# Mutating a minibinder against a thioesterase-like protein

The target is a fluoroacetyl-CoA-specific thioesterase-like domain-containing protein from the Nitrospinae/Tectomicrobia group, and the sequence here may be just one domain of it.

Target sequence: MGIEDIPGGAEGAYTVTVAEEHVPPHLRGTNAEVVSTPDLVRFMELACFGAIEPYLAPDFTSVGTVVHLKHLAGTPTGMRLEARARLVERDRRRFVFEAEIFDEEEKVAEGRHERFAVPRERSNEKLAGKIAKVRGRA

The starting design is a 74-residue minibinder: GVEEIRRAFEEVVNSGLSKPEKAFRLVPILHEVRRMAKTGKPSKEEMDVLYQMLMEAKNYFPGLPVSDVKKFRN

This is the structural model for those sequences.
């Protein structure tokens, strides 16, 4: 399988500037516009995805299976975030990451994430079945 | 095509973005490089361009496999 070439300790990162779309609806328009916890989860997942995706065979990708994140501090709109991920464990197609998210001042989140390598074709066939079921509704 | 993929690759690499930002933006581009090499029927010259992009991408992804593109080149 073309995933055996992944280096131990493979790393990924994702950077973004906090924008209005990342603010929870109840904080928008207030003096406390900060990034939501779910968006930090998404940024962590993107960093983890990027850590291994280029090493996978073209007919494979990875899907997220487990997320655990502690949101330690708020980050206001306009400030840059960097999610950093490192592969810490691999068991065949299962990949475990440790991740941290920093803003310009401090660490604002930390977590663990698991991804599973899957064939693209099989995922497409399963999705096609769900799409067909939905399209069959009158 | 390969020309559009090369342009996208160069825009990322030559940008003022940080190395982590460049690496992340290269992920979908590298997927397209491999897809084109496998299924896009590139010319010999186009295959060389695809291979070179994978080699350059090693600056962002150490140990990046190139065997599926290299197979068609050699």
């Amino acid at each position: 399988m073309g995933i055996e070439d992944i280096p131990g300790g493979a790393e990924g990162a994702y950077t973004v500037t906090v924008a209005e779309e990342h603010v929870p609806p109840h904080l928008r328009g207030t003096n406390a516009e900060v990034v939501s916890t779910p968006d930090l989860v998404r940024f962590m997942e993107l960093a983890c995805f990027g850590a291994i995706e280029p090493y996978l065979a073209p007919d494979f990708t990875s899907v997220g299976t487990v997320v655990h994140l502690k949101h330690l501090a708020g980050t206001p709109t306009g400030m840059r975030l960097e999610a950093r991920a490192r592969l810490v464990e691999r068991d065949r197609r299962r990949f475990v990451f440790e991740a941290e998210i920093f803003d310009e001042e401090e660490k604002v989140a930390e977590g663990r994430h698991e991804r599973f390598a899957v064939p693209r074709e099989r995922s497409n066939e399963k999705l096609a079945g769900k799409i067909a079921k939905v399209r069959g509704r009158a | 095509g390969v020309e559009e993929i090369r342009r996208a690759f160069e825009e990322v690499v030559n940008s003022g973005l940080s190395k982590p930002e460049k690496a992340f933006r290269l992920v979908p581009i590298l997927h397209e490089v491999r897809r084109m090499a496998k299924t896009g029927k590139p010319s010999k010259e186009e295959m060389d361009v695809l291979y070179q992009m994978l080699m350059e991408a090693k600056n962002y992804f150490p140990g990046l496999p190139v065997s599926d593109v290299k197979k068609f080149r050699n």

The site on the target includes a helical stretch (L46, F49, G50, E53, P54, Y55), the loop that follows it (L56, A57, P58), and nearby residues such as Y14, T15, F60 and R120. The binder faces it with its second helix and a loop spanning positions 61 to 65.

Every structure and binding effect described here is computed, not measured. All mutations are in the binder, and each mutant is built on and compared with the reference, the best design up to that point.

## G1S and V27I

Is the predicted effect of G1S with V27I enhancing, neutral or detrimental?

Prediction: Enhancing. On binder helix 2, V27 rests against target E53 and P54. Isoleucine, one carbon larger, keeps both and also reaches G50, where the lack of a side chain leaves room. Position 1 has no lasting target contact in either form, so V27I is the likelier cause, though it is not tested alone. Both mutations enter the reference.

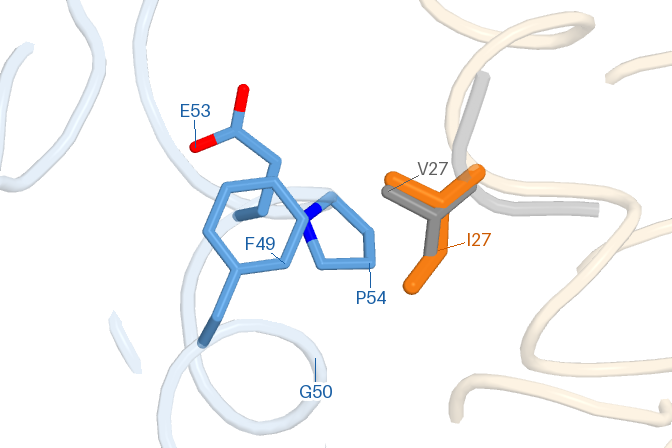
V27I beside target G50, E53 and P54, with the old side chain gray, the new one orange and target residues blue. The close-ups each come from a single predicted structure, whose polar contacts are dashed; the discussion ignores those that don't recur across predictions.

## H31K

Does the H31K mutant come out better, worse or tied?

Prediction: Better. H31, on helix 2, lies against target P58 and R120 and hydrogen-bonds to R120. Lysine instead forms a salt bridge with target E53 and hydrogen-bonds to the backbone of E53, L56, A57 and F60. Backbone carbonyls are natural partners for its positively charged tip, which probably explains the gain. Binder R34 also bonds to the backbone of target P54 and L56 in this mutant. K31 is carried forward.

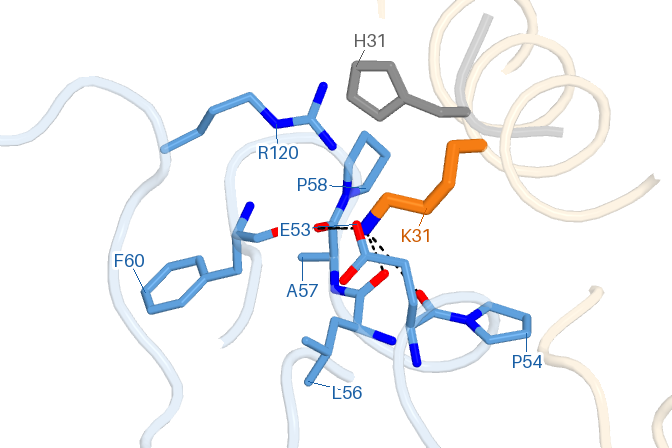
H31K with target E53, L56, A57, P58, F60 and R120.

## K31Q and R35V

Is the binder improved by K31Q with R35V?

Prediction: It appears not; binding worsens. Glutamine returns to target R120, much as histidine did, giving up the salt bridge and backbone bonds. One turn along the helix, valine loses the contact R35 makes with target P58. Either change could contribute, and neither is kept.

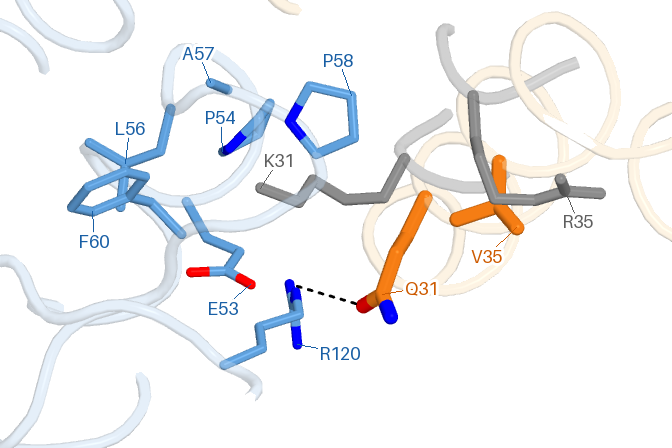
K31Q and R35V near target E53, P58, F60 and R120.

## A37G

Does A37G weaken or strengthen the modelled association with the target?

Prediction: It strengthens it. Position 37, late in helix 2, makes no persistent target contact as alanine or glycine, and binder E21 actually loses its salt bridge to target R80. The contacts do not explain this gain. G37 joins the reference.

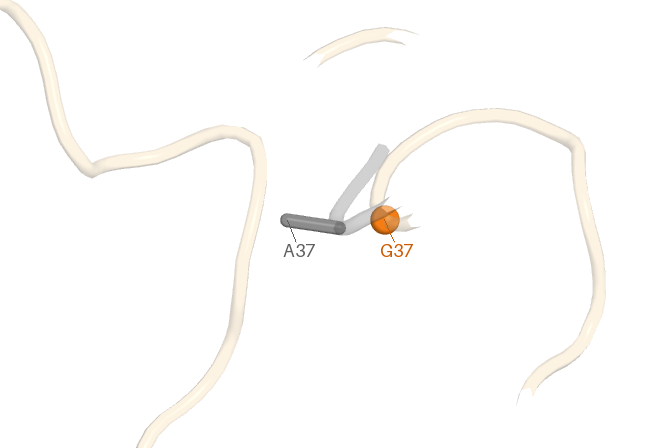
A37G, with no target residue close enough to draw.

## F61T

Is F61T enhancing, neutral or detrimental for predicted affinity?

Prediction: Strongly detrimental. In the binder loop, F61 lies against target P54 and Y55. Threonine still touches both, but a small polar side chain probably covers those rings far less well than phenylalanine does. Binder K31 also loses its bond to the backbone of target E53. F61 stays.

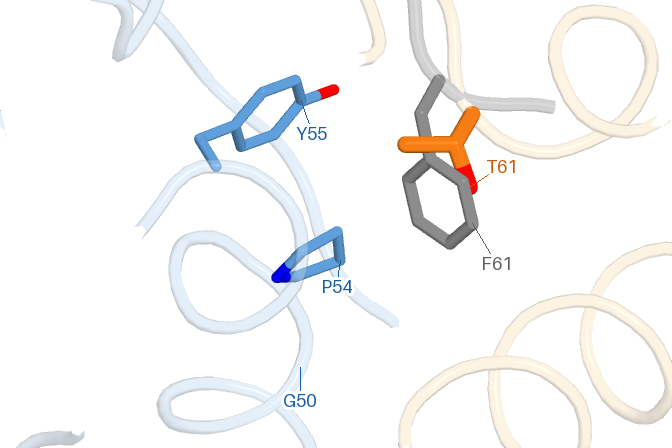
F61T beside target G50, P54 and Y55.

## F24Y

Better, worse or a tie: where does F24Y land?

Prediction: Worse. F24, on helix 2, sits against target Y14 and L46, and tyrosine has the same partners. Its added hydroxyl gains no hydrogen bond to the target, so the cost may come from putting a polar group in a greasy spot. The reference keeps F24.

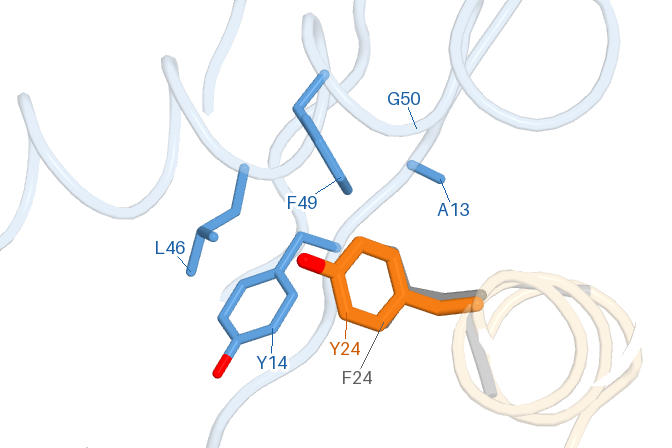
F24Y among target A13, Y14, L46, F49 and G50.

## F61L

Does F61L improve the binder?

Prediction: It appears not; binding weakens. Leucine holds on to target P54 but loses Y55. It costs less than threonine did, which suggests that hydrophobic bulk does part of the job and the broad aromatic ring does the rest. The mutation is dropped.

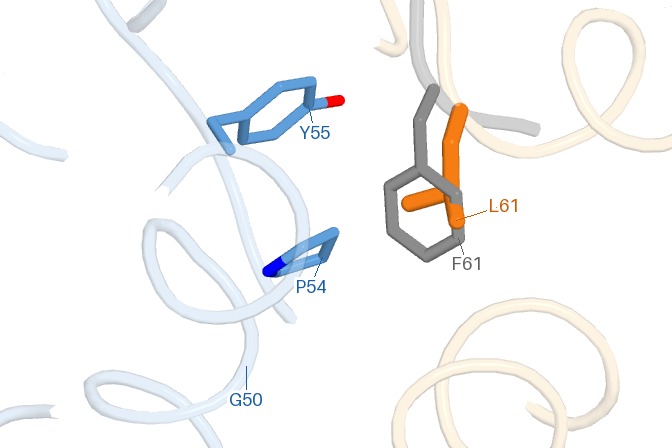
F61L next to target P54 and Y55.

## K31M

Is the modelled association weaker or stronger with K31M?

Prediction: Much weaker. Methionine is about as long as lysine and still leans on target E53, but it has no charged tip to make the salt bridge or backbone bonds. Binder I27 also loses target P54, and binder F61 loses target Y55. Length alone seems insufficient, and K31 remains.

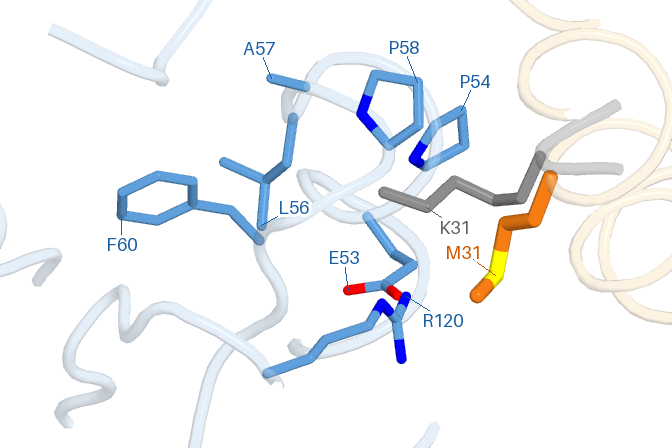
K31M with target E53 and residues L56, A57, P58 and F60.

## K41E and Q52D

How should we classify the predicted effect of K41E with Q52D?

Prediction: Enhancing. Position 41 is in a binder loop and position 52 is in helix 3, and neither holds a contact with the target before or after. The pair makes the binder more negative, but the contacts offer no explanation and cannot say which mutation matters. Both are carried forward.

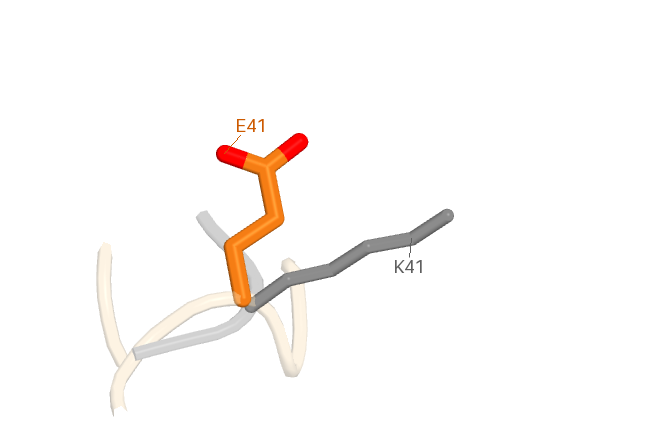
K41E, with no target residue near enough to be shown.

## F24I and L64M

Is the mutant with F24I and L64M better, worse or tied?

Prediction: Far worse. Isoleucine at 24 keeps target Y14 but trades L46 for A13, while methionine at loop position 64 meets target P54 just as leucine does. Elsewhere, binder E21 slips off target T15 and binder P65 picks up target D5. Losing the ring that bridges Y14 and L46 is a plausible cause, but the two mutations are not separated. Neither is adopted.

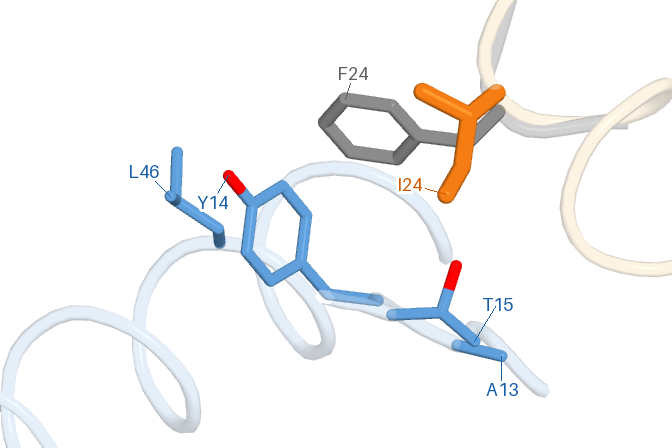
F24I near target A13, Y14, T15 and L46.

## R34M and R35V

Do R34M and R35V together improve the binder?

Prediction: It appears not; binding is much weaker. From helix 2, R34 hydrogen-bonds to the backbone of target P54 and L56 and lies against P58. Methionine cannot donate those bonds and only grazes P54 and P58.

Valine at 35 now sits against P58, which R35 only brushes in this reference, but binder K31 loses its bond to target F60 and binder P65 leaves target Y55. The missing R34 bonds are the likelier problem, although R34M is not tested alone. Both arginines stay.

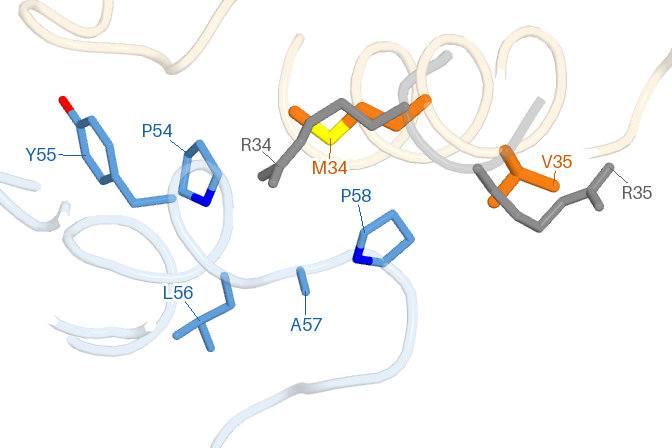
R34M and R35V beside target P54, L56 and P58.

## R34Y and P62E

Does R34Y with P62E weaken or strengthen the computed association?

Prediction: It weakens it greatly. In the reference, R34 bonds to the target backbone, and the backbone of binder P62 bonds to target Y55. The mutant cannot be placed on the target with confidence, so its contacts are unknown. Tyrosine lacks arginine's charge and flexibility, and removing proline may loosen the binder loop, but both explanations are guesses. The reference is unchanged.

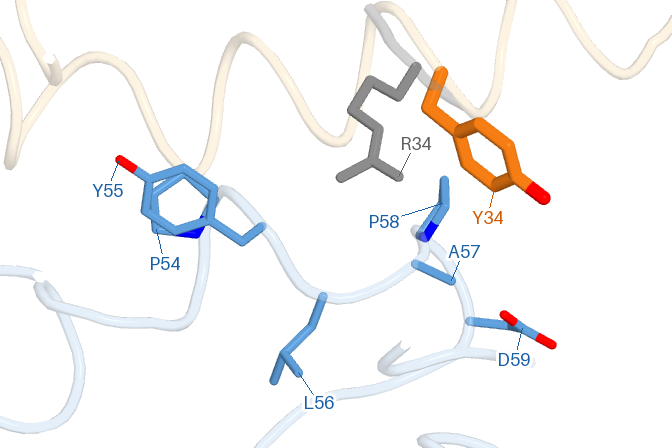
R34Y, with the mutant laid onto the earlier design's pose, near target P54, L56 and P58.

## K31V

Is K31V predicted to be enhancing, neutral or detrimental?

Prediction: Strongly detrimental. Short, nonpolar valine makes only glancing contact with target E53, P58 and R120. It removes a positive charge that sits close to the like charge of R120, but any relief is apparently outweighed by losing the salt bridge and backbone bonds. K31 is retained.

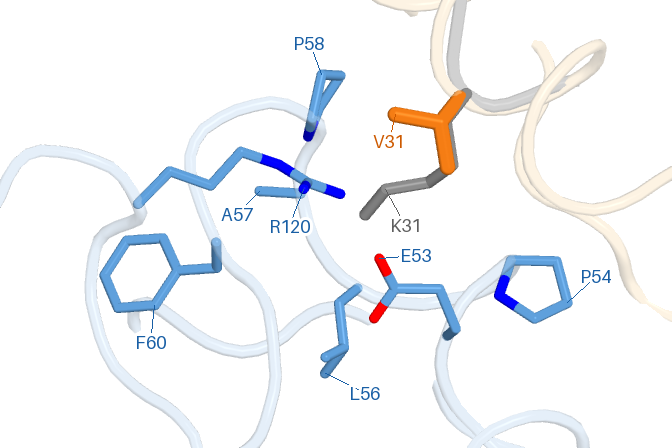
K31V facing target E53, P58, F60 and R120.

## K38A

Does K38A rate as better, worse or a tie?

Prediction: Worse. K38, late in helix 2, just brushes target P58, and alanine has no lasting contact at all. So light a touch hardly explains the loss, though lysine's reach or charge may help at the rim of the site. K38 stays.

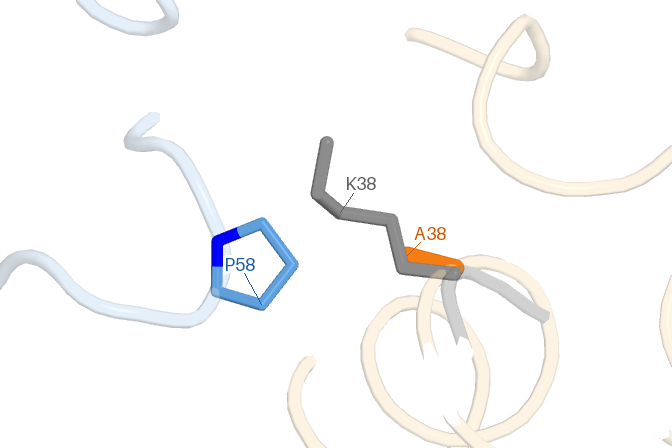
K38A near target P58.

## E21D and F61L

Is the binder improved by combining E21D with F61L?

Prediction: It appears not; binding worsens sharply. On helix 2, aspartate keeps the contact E21 has with target T15 and adds a hydrogen bond to it, while binder F24 gains target G50. Leucine at 61 again loses target Y55.

F61L alone caused a milder loss on an earlier reference, so E21D may add a cost despite its new bond. It is not tested alone, and both mutations are discarded.

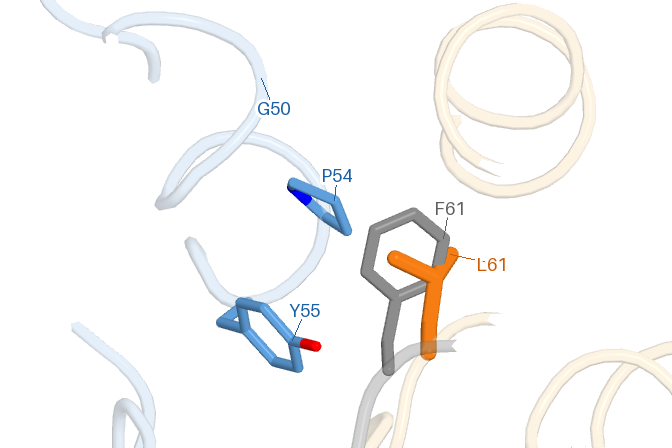
F61L beside target G50, P54 and Y55.

## F24Y and K31R

Do F24Y and K31R weaken or strengthen predicted binding?

Prediction: They weaken it greatly. Tyrosine again keeps target Y14 and L46. Arginine preserves the salt bridge to target E53 and remains near R120, but loses lysine's backbone bonds and its contact with P58.

F24Y alone cost less on an earlier reference, which suggests that K31R contributes. Its wide, flat tip may not fit where lysine's compact one does. Neither mutation is kept.

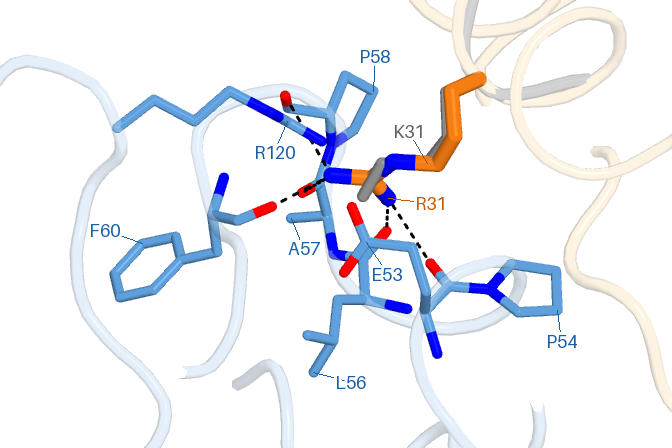
K31R with target E53, L56, A57, F60 and R120.

## K44Q and L64F

Is the predicted effect of K44Q with L64F enhancing, neutral or detrimental?

Prediction: Detrimental. Position 44, in helix 3, has no stable target contact either way. At loop position 64, phenylalanine meets target P54 as leucine does, adding bulk without a new partner. The contacts do not reveal the cause, and the reference stands.

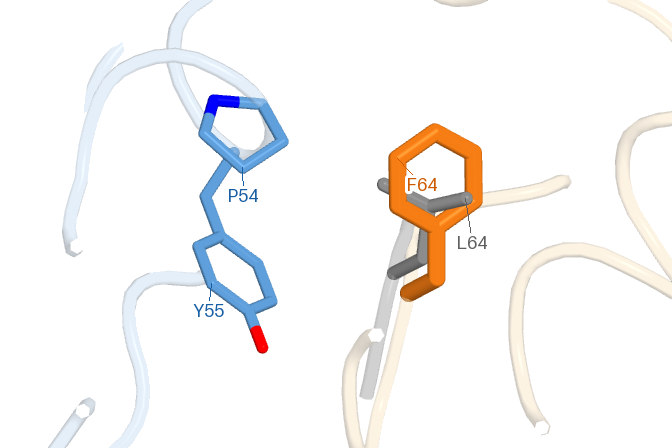
L64F next to target P54 and Y55.

## The final design

The best design carries G1S, V27I, H31K, A37G, K41E and Q52D. It is predicted to bind far better than the starting design, and its interface is modelled with confidence.

Final sequence: SVEEIRRAFEEVVNSGLSKPEKAFRLIPILKEVRRMGKTGEPSKEEMDVLYDMLMEAKNYFPGLPVSDVKKFRN

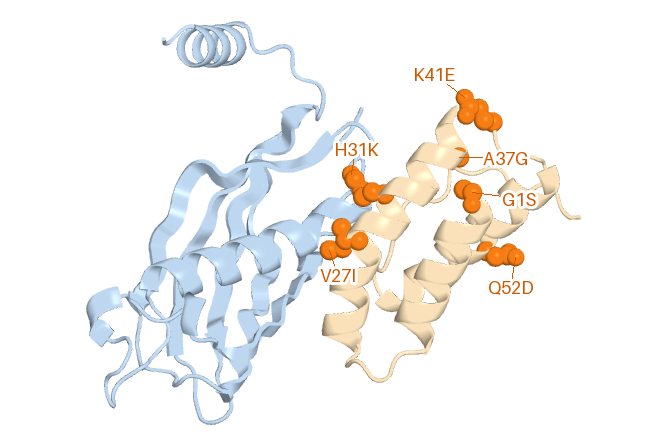
The final complex, with the target pale blue, the binder pale orange and side chains that differ from the start as orange spheres.

## What this target wants from a binder

The predictions favor positively charged hydrogen-bond donors aimed at the target backbone between E53 and F60. The clearest preference is lysine at binder position 31, which combines backbone bonds with a salt bridge to target E53. Histidine, methionine and valine each do worse, as do the double mutants carrying glutamine or arginine. Arginine at binder position 34 extends the backbone bonding, although the evidence for it comes only from double mutants.

Around these polar contacts, the predictions favor hydrophobic packing: binder F24 against target Y14 and L46, binder F61 against target P54 and Y55, and probably isoleucine at 27 reaching target G50. Binder E21 rests on target T15, while binder P62, L64 and P65 complete the contact with P54 and Y55. Lysine is also preferred to alanine at binder position 38, and the gains with G37 and the E41/D52 pair remain unexplained.

The changes to avoid, according to these predictions, are replacing K31, giving up the hydrogen bonds of R34, shrinking F61 and adding a hydroxyl to F24. Even substitutions that look conservative can lower predicted affinity at this site.